The target is a FlgD/Vpr Ig-like domain-containing protein from Candidatus Marinimicrobia, possibly just one domain of it.

Target sequence: MKIRHCCVIFNAAWSEGTDFITSINDEPDHILPIDHLVLRNYPNPFNPSTTLRYSLPEKSQVTLVIFDIRGNAIRTIKEGDLSSGWHEWLWDGRGESGQLVATGIYFARLQAGANSRVIKMVYLK

Starting antibody Fv: VH: EVQLVESGGGLVQPKGSLKLSCATSGFTFSDYSMHWVRQAPGKDLEWVARILPKKYNYATYYAASVKDRITISRDDSQSMLYLEMNSLRSEDTAMYYCVRLDDKGAGDRLEFWGQGTTLTVSS VL: EIQMTQTTSSLSASLGDRVTISCRASQDIEDELNWYQQQPDGAVKLLIYYSFLLQSGVPSRFSGSGSGTDYSLTITNLEQEDIATYFCQQTFSSPWTFGGGTKLEIK

Predicted structure:
């Protein structure tokens, strides 16, 4: 799996007089509240590829898994320690065996520490 | 068949201590996050604590109302979950449920609940 | 923390009726909402997760809906066994919080 920099890490600076929390942010790219994991995918619906973008409020042990509607794990996208900030991963629509999955509803589940986030993704061939 | 059986409840004096146990069977205990949820008489359900599996280094998390007085722990070799409670207060009087988290599929959910064990703190 | 509100604390209906129980979150919880049934003896059972997905073994007369801050549990063709208290719960942000419950009584 490969983390791409082109699409996900915005410098969300904390500053006065903008849409940010105030100005303790002279160095870190992001200081996020502990409970504000973000997970999104684009495009949705997808065929056969979609990019998952996610943010981590702090360095975390991360698991990101794709499930089908029956709860079967289709693909494990990331396990391990990741830094705070934004990350992305391109899912090519293939399961662990390399087969393209069937048309249908899939879920991406991000676990980081005690927190998780789930989104619904629609695959249309 | 998944089973969760709580024990160790009873009557205790204020500032006392108690350790609750939950014996589990019918699943691979070491793969699951485990939780305690409580309900005071006539009140809402309240999440109390969780402990993650070995994959996440057994990380623990606590509700603010019980932090520093309660310790959640697990013994994967015996498939046991524990809740050790100290400095008990009258507001800790509740039914305590052992709960298994299911994190497969579309989202986290408290899928299997034990029957509960009652802790009463005399006032 | 996120507050979950069930404004109706008690609801009466007849056997065979359709009822809807509401739950409101204090902020957008992005469909990360579950519904539980608590029997009078205290036993708790998961009914619905992720707003609308039916847990295995739960009758299809239970369904969930909603998005954002507003969610509902619908029970059709009420049966005697449906006498219980129903709780919503968000899993979007720690601490995970429950609604105050809606007690369902059958006339």
């Amino acid at each position: 799996m490969k983390i791409r920099h082109c699409c996900v890490i915005f410098n969300a600076a904390w500053s006065e007089g903008t849409d940010f929390i105030t100005s303790i942010n002279d160095e870190p790219d992001h200081i996020l509240p502990i409970d504000h994991l973000v997970l999104r995918n684009y495009p949705n619906p997808f065929n056969p590829s979609t990019t998952l973008r996610y943010s981590l409020p702090e360095k975390s042990q991360v698991t990101l898994v794709i499930f089908d509607i029956r709860g079967n794990a289709i693909r494990t996208i990331k396990e391990g320690d990741l830094s705070s900030g934004w990350h992305e991963w391109l899912w090519d629509g293939r399961g662990e065996s390399g087969q393209l999955v069937a048309t249908g509803i899939y879920f991406a589940r991000l676990q980081a520490g005690a927190n998780s986030r789930v989104i619904k993704m629609v695959y249309l061939k | 068949e998944v089973q969760l059986v709580e024990s160790g409840g009873g009557l205790v004096q204020p500032k006392g201590s108690l350790k609750l146990s939950c014996a589990t069977s019918g699943f691979t205990f070491s793969d699951y996050s485990m939780h305690w949820v409580r309900q005071a008489p006539g009140k809402d359900l309240e999440w109390v604590a969780r402990i993650l599996p070995k994959k996440y280094n057994y990380a623990t998390y606590y509700a603010a109302s019980v932090k520093d007085r309660i310790t959640i722990s697990r013994d994967d070799s015996q498939s046991m979950l524990y809740l050790e409670m100290n400095s008990l207060r009258s507001e800790d009087t509740a039914m305590y449920y052992c709960v298994r988290l299911d994190d497969k599929g579309a989202g986290d959910r408290l899928e299997f609940w034990g029957q509960g064990t009652t802790l009463t703190v005399s006032s | 923390e996120i507050q979950m509100t069930q404004t109706t604390s008690s609801l009466s209906a007849s056997l065979g009726d359709r009822v809807t129980i509401s739950c409101r979150a204090s902020q957008d919880i992005e469909d990360e909402l579950n519904w539980y049934q608590q029997q009078p003896d205290g036993a708790v059972k998961l009914l619905i997760y992720y707003s609308f997905l039916l847990q295995s073994g739960v009758p299809s007369r239970f369904s969930g809906s909603g998005s954002g801050t507003d969610y509902s549990l619908t029970i059709t063709n009420l049966e005697q066994e449906d006498i219980a208290t129903y709780f919503c719960q968000q899993t979007f942000s720690s601490p995970w919080t429950f609604g105050g419950g809606t007690k369902l009584e059958i006339k």

The site combines strands bearing aromatic Phe67 and Phe107 and basic Arg40, Arg109, Arg117 and Lys120 with loops that include Gly71 and Ala114. Antibody residues are prefixed H: (heavy) or L: (light) and numbered sequentially along each chain; unprefixed residues are the target's. All structures and binding outcomes here are computed, not measured. Each variant is compared with the reference, the best design so far.

Would H:G105E give a firmer hold on the target? No, the predicted hold is weaker. H:Gly105, in CDR-H3, only grazes Phe67, Gly71 and Arg109, and the glutamate variant cannot be placed reliably. A carboxylate may be unwelcome beside an aromatic ring, even with an arginine nearby.

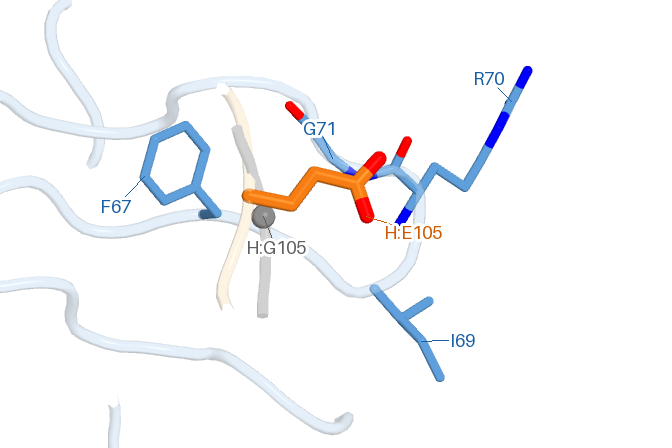
H:G105E laid onto the earlier pose near Phe67, Ile69, Arg70 and Gly71, with the old side chain gray, the new one orange and target residues blue. In every panel, a dashed line is a polar contact in that particular model; the description keeps to bonds found in a majority of the models.

After H:D103N, how well does the antibody bind? Probably about as well as before. H:Asp103 in CDR-H3 lies against Arg109 and forms a salt bridge with it. Asparagine keeps the packing and trades the bridge for a backbone hydrogen bond, so the charge seems dispensable here.

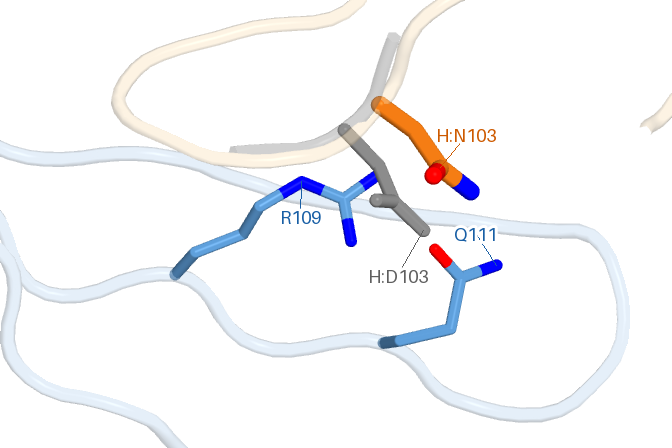
H:D103N beside Arg109 and Gln111.

Is H:D108I/L:S94N predicted to improve on the reference? No, it is a step backward, with no dependable pose. Isoleucine cannot reproduce the salt bridge to Arg109 or the hydrogen bond to Ser116 made by H:Asp108 in CDR-H3. However, L:Ser94, which brushes Asn115 from CDR-L3, changes too, so either replacement could be responsible.

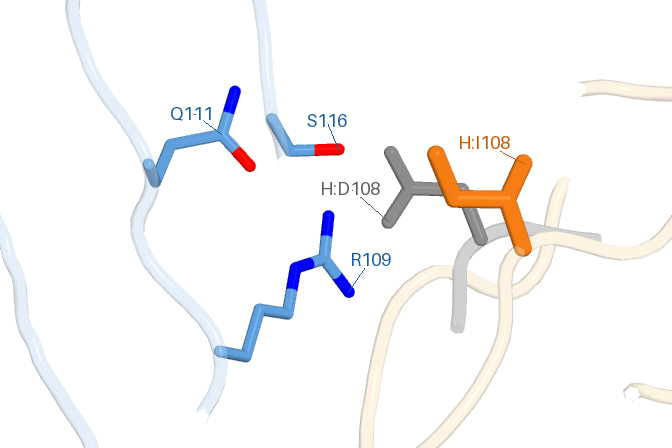
H:D108I with Arg109, Gln111 and Ser116.

Does H:D103G help or hurt? It hurts predicted binding and leaves the pose uncertain. Glycine removes both the charge and the packing against Arg109. Since asparagine is tolerated, the likelier cost is lost packing or a floppier loop.

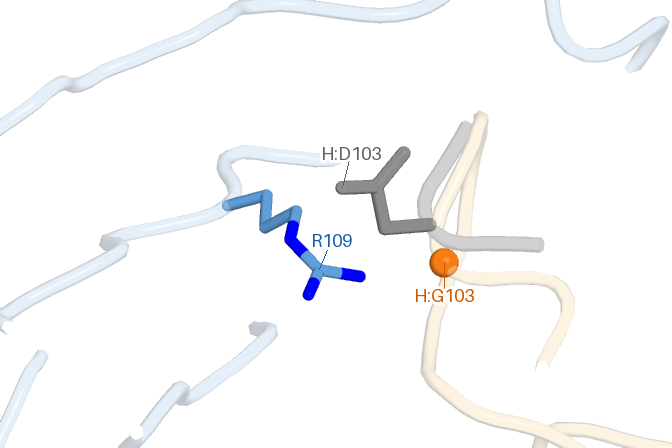
H:D103G next to Arg109.

With H:G105F, would the antibody grip more firmly? Yes, the predicted grip is firmer. Where glycine hardly reaches the target, phenylalanine rests on Phe67, Gly71 and Phe107, and its backbone hydrogen-bonds to Arg109. The pose shifts, bringing H:Tyr56 against Gly113 and Ala114 and L:Phe52 against Phe107, while H:Tyr61 and L:Glu32 lose some packing. The ring plausibly covers a nonpolar patch that glutamate suits poorly. This variant becomes the reference.

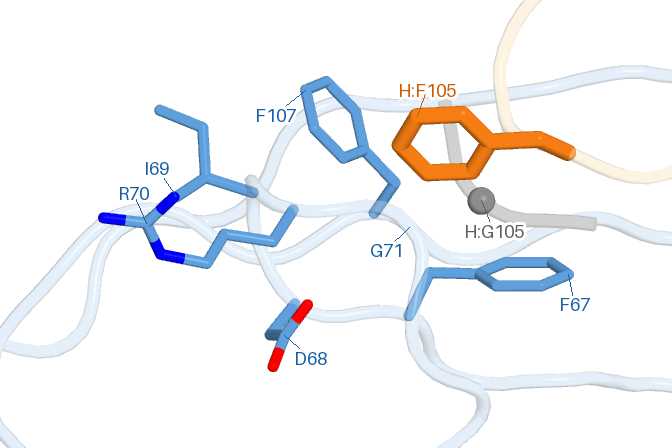
H:G105F among Phe67, Asp68, Ile69, Arg70, Gly71 and Phe107.

How well does the antibody bind after L:S93D? Probably far less well, and no reliable pose emerges. L:Ser93 in CDR-L3 has no lasting contact with the target, so the contacts do not explain the drop.

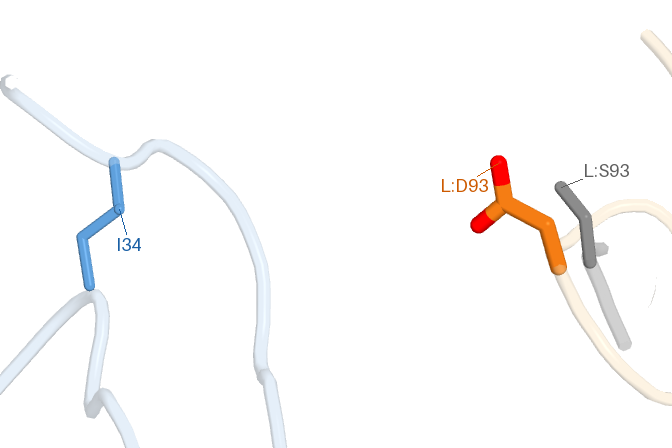
L:S93D near Ile34.

Is L:F92L expected to be an improvement? No, it is a large step backward, with the placement in doubt. L:Phe92 in CDR-L3 packs against Arg117 and hydrogen-bonds to it through the backbone. Leucine is still hydrophobic, but it lacks the flat aromatic face that often suits arginine.

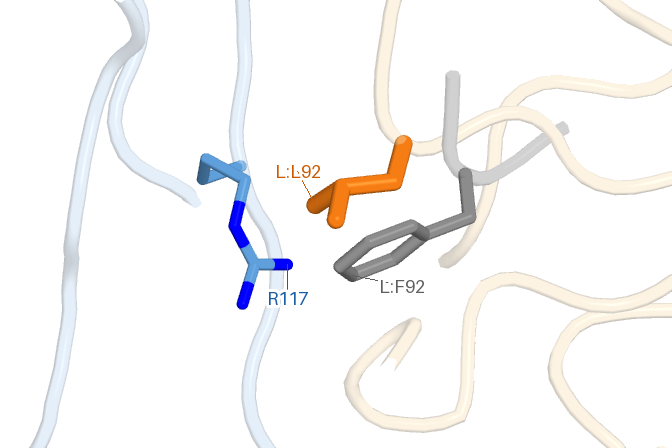
L:F92L beside Arg117.

Does H:K104I/L:D31T help or hurt? It is predicted to hurt badly, and the complex is no longer well defined. H:Lys104 in CDR-H3 only skims Phe67, whereas L:Asp31 in CDR-L1 forms a salt bridge with Lys120. Losing that bridge is a plausible cause, but neither replacement is tested alone.

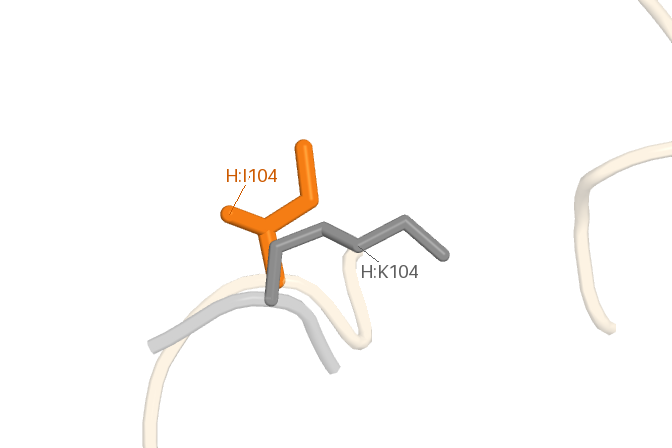
H:K104I laid onto the earlier pose, with no target residue close enough to draw.

Would L:F92Y tighten the hold? No, the modelled hold is about as firm as before. Tyrosine keeps both the packing and the backbone hydrogen bond with Arg117. Set beside leucine, this suggests that the ring matters and a hydroxyl adds little.

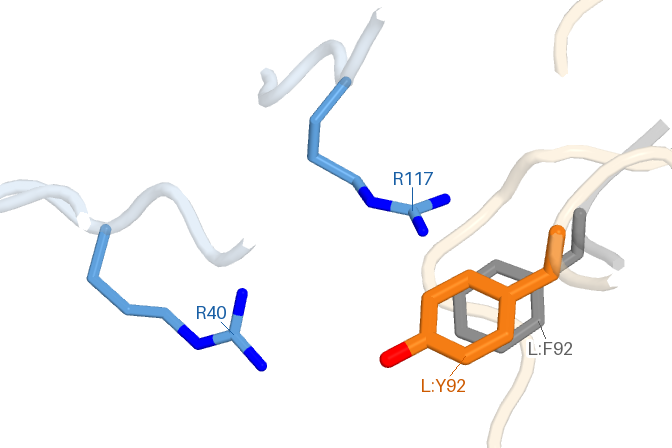
L:F92Y with Arg40 and Arg117.

After L:Y50P, how does the antibody fare? It probably binds much less well, and its pose is unresolved. L:Tyr50 in CDR-L2 lies on Phe107 and Val118 and hydrogen-bonds to the backbone of Lys120. Proline offers neither ring nor hydroxyl to match tyrosine's, and may also distort the loop.

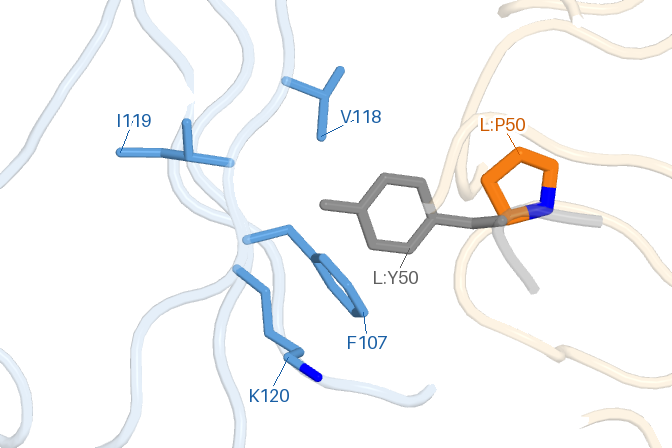
L:Y50P laid onto the earlier pose near Phe107, Val118, Ile119 and Lys120.

Is H:D108K predicted to beat the reference? Yes, it is a large improvement. Aspartate pairs with Arg109 and hydrogen-bonds to Ser116; lysine instead reaches the backbone of Ser116, despite approaching the like-charged Arg117. H:Asp103 now forms a salt bridge with Arg109, while H:Phe105 loses its backbone bond there and H:Leu52 leaves Ala114. One reading is that Arg109 needs only one acidic partner, leaving position H:108 better used for a long hydrogen-bond donor. This variant is the new reference.

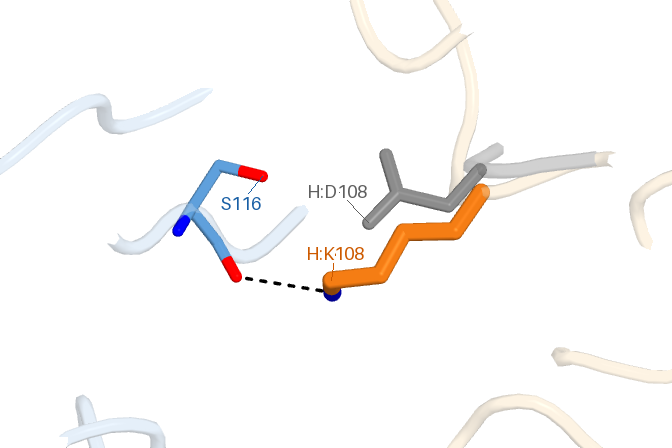
H:D108K at Ser116, with the old binder laid onto the new pose.

Does H:K104Y help or hurt? Neither, by prediction. Lysine just brushes Phe67 and Arg109, while tyrosine packs on Phe67 and makes a backbone hydrogen bond to Arg109. H:Asp103 gains a bond to Ser116 and H:Phe105 meets Arg70, but L:Phe92 loses its backbone bond to Arg117. The changes may cancel, and the reference stays.

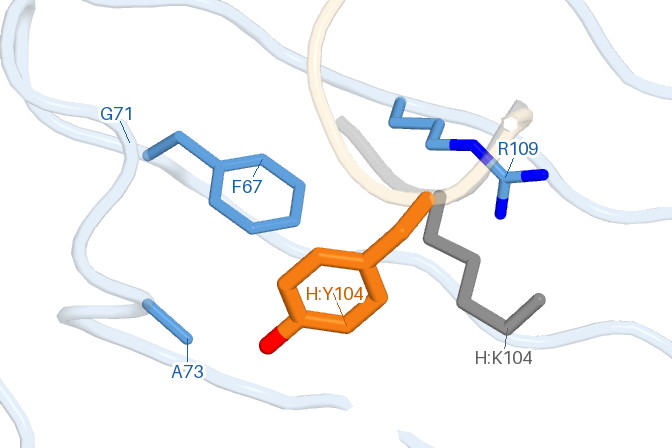
H:K104Y with Phe67, Gly71, Ala73 and Arg109.

Would H:S33T/L:S93D make for a firmer grip? No, the predicted grip is about the same. Position H:33 in CDR-H1 makes no steady contact either way, L:93 loses its faint touch on His36, and H:Asp103 loses its bridge to Arg109. L:S93D was very costly earlier, so its effect seems to depend on context, perhaps on H:Lys108 or H:Thr33.

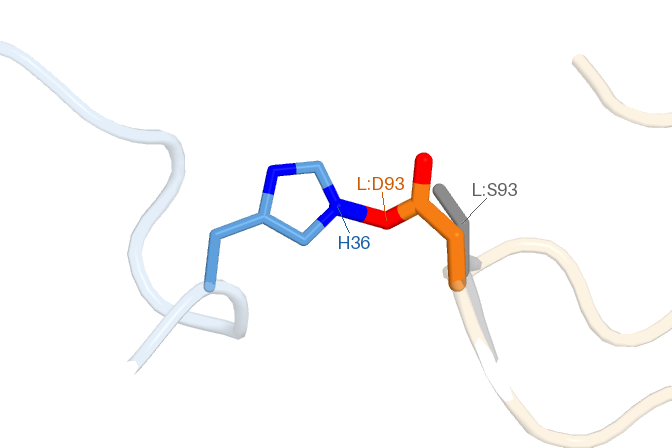
L:S93D near His36.

How well does the antibody bind after L:E30R? Probably far less well, with no trustworthy pose. L:Glu30 in CDR-L1 forms a salt bridge with Arg40, and reversing the charge likely turns attraction into repulsion.

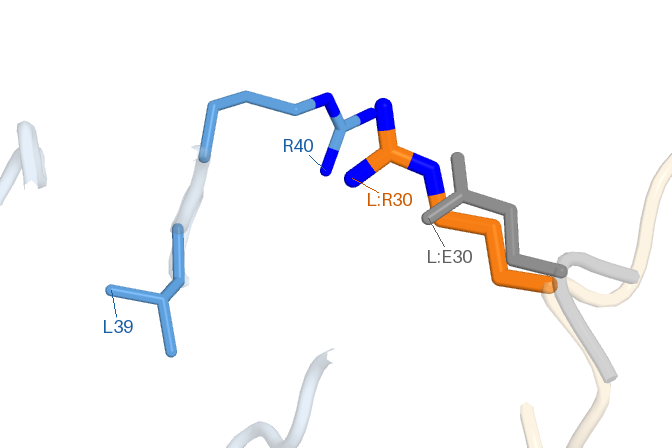
L:E30R laid onto the earlier pose beside Leu39 and Arg40.

Is H:D102N/H:K104Y expected to improve on the reference? Yes, it is an improvement, and both replacements are carried forward. H:Tyr104 packs on Phe67, which lysine only grazes, and H:Lys108 gains another hydrogen bond to Ser116. Because H:K104Y alone changes little, H:D102N makes the difference, at least alongside the tyrosine. Neither aspartate nor asparagine at H:102 contacts the target steadily, so the effect may come through the shape or charge of CDR-H3.

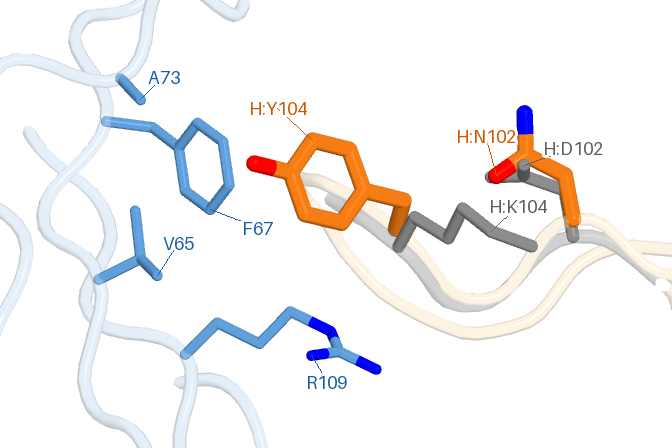
H:K104Y and H:D102N with Val65, Phe67, Ala73 and Arg109.

Does H:F105G help or hurt? It hurts predicted binding greatly. Phenylalanine covers Phe67, Arg70, Gly71 and Phe107, whereas glycine only skims Phe67, Arg109 and Val118. The pose shifts and H:Lys108 loses a bond to Ser116, suggesting that the ring also steadies the loop.

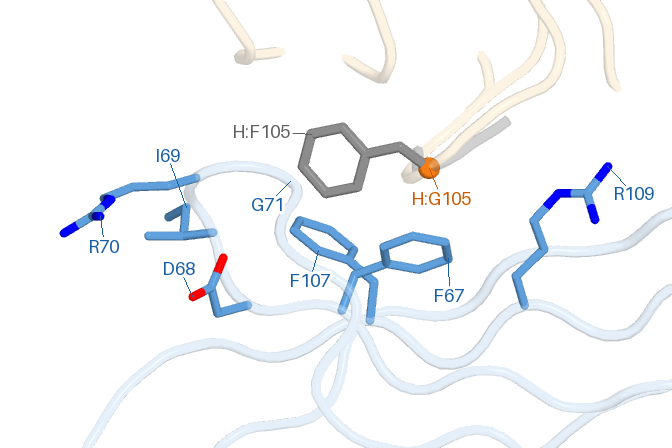
H:F105G among Phe67, Asp68, Ile69, Arg70, Gly71, Phe107 and Arg109.

With H:K108D, would the antibody hold on more firmly? No, the predicted hold is far weaker. Aspartate bonds to Ser116 and regains the bridge to Arg109, but gives up lysine's bond to the Ser116 backbone. H:Asp103 and L:Asp31 lose their bridges to Arg109 and Lys120, and L:Tyr50 no longer packs on Lys120. Contacts gained by H:Leu52, H:Phe105 and L:Glu32 apparently do not compensate. This fits the idea that the two CDR-H3 aspartates compete for Arg109.

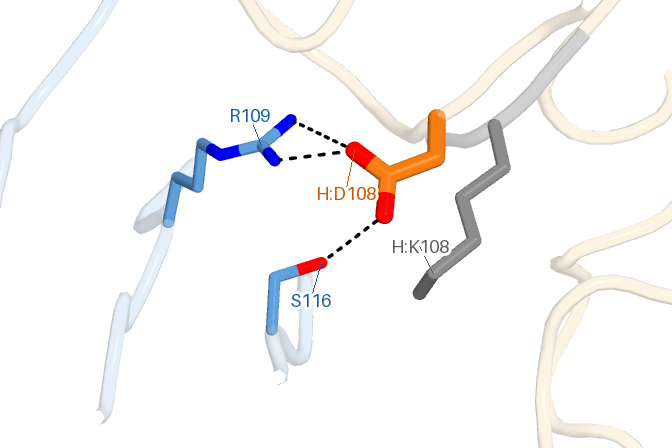
H:K108D with Arg109 and Ser116.

The best design overall carries H:D102N/H:K104Y/H:G105F/H:D108K. It has a confidently modelled interface and is predicted to bind far better than the start.

Final sequence: VH: EVQLVESGGGLVQPKGSLKLSCATSGFTFSDYSMHWVRQAPGKDLEWVARILPKKYNYATYYAASVKDRITISRDDSQSMLYLEMNSLRSEDTAMYYCVRLNDYFAGKRLEFWGQGTTLTVSS VL: EIQMTQTTSSLSASLGDRVTISCRASQDIEDELNWYQQQPDGAVKLLIYYSFLLQSGVPSRFSGSGSGTDYSLTITNLEQEDIATYFCQQTFSSPWTFGGGTKLEIK

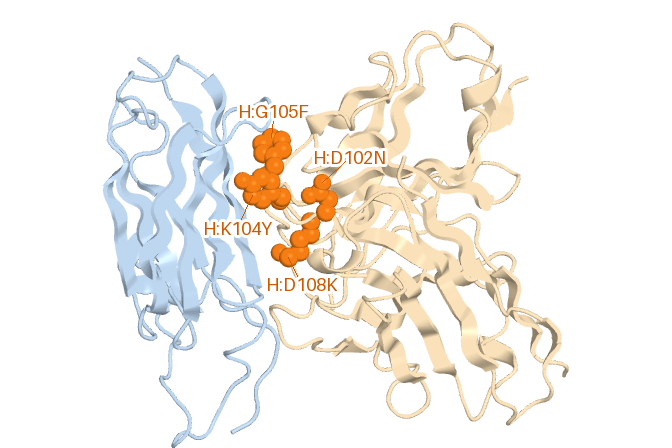
The whole final complex, with the target pale blue, the binder pale orange and side chains that differ from the start as orange spheres.

The predictions favor aromatic cover for the target's nonpolar surface and selective pairing with its basic residues. In CDR-H3, they favor phenylalanine at H:105 over Phe67 and Phe107, lysine at H:108 reaching Ser116, and aspartate or asparagine at H:103 against Arg109. Tyrosine at H:104 brings a gain only together with asparagine at H:102.

In the light chain, they favor keeping L:Tyr50 on Phe107, Val118 and Lys120, phenylalanine or tyrosine at L:92 against Arg117, and L:Glu30 opposite Arg40. L:Asp31 and L:Glu32 also pair with Lys120 and Arg117, though neither is tested alone.

They disfavor glycine or glutamate at H:105, glycine at H:103, aspartate at H:108, proline at L:50, leucine at L:92 and arginine at L:30, while aspartate at L:93 is risky. Even on this basic surface, an extra acidic side chain does not guarantee better predicted binding.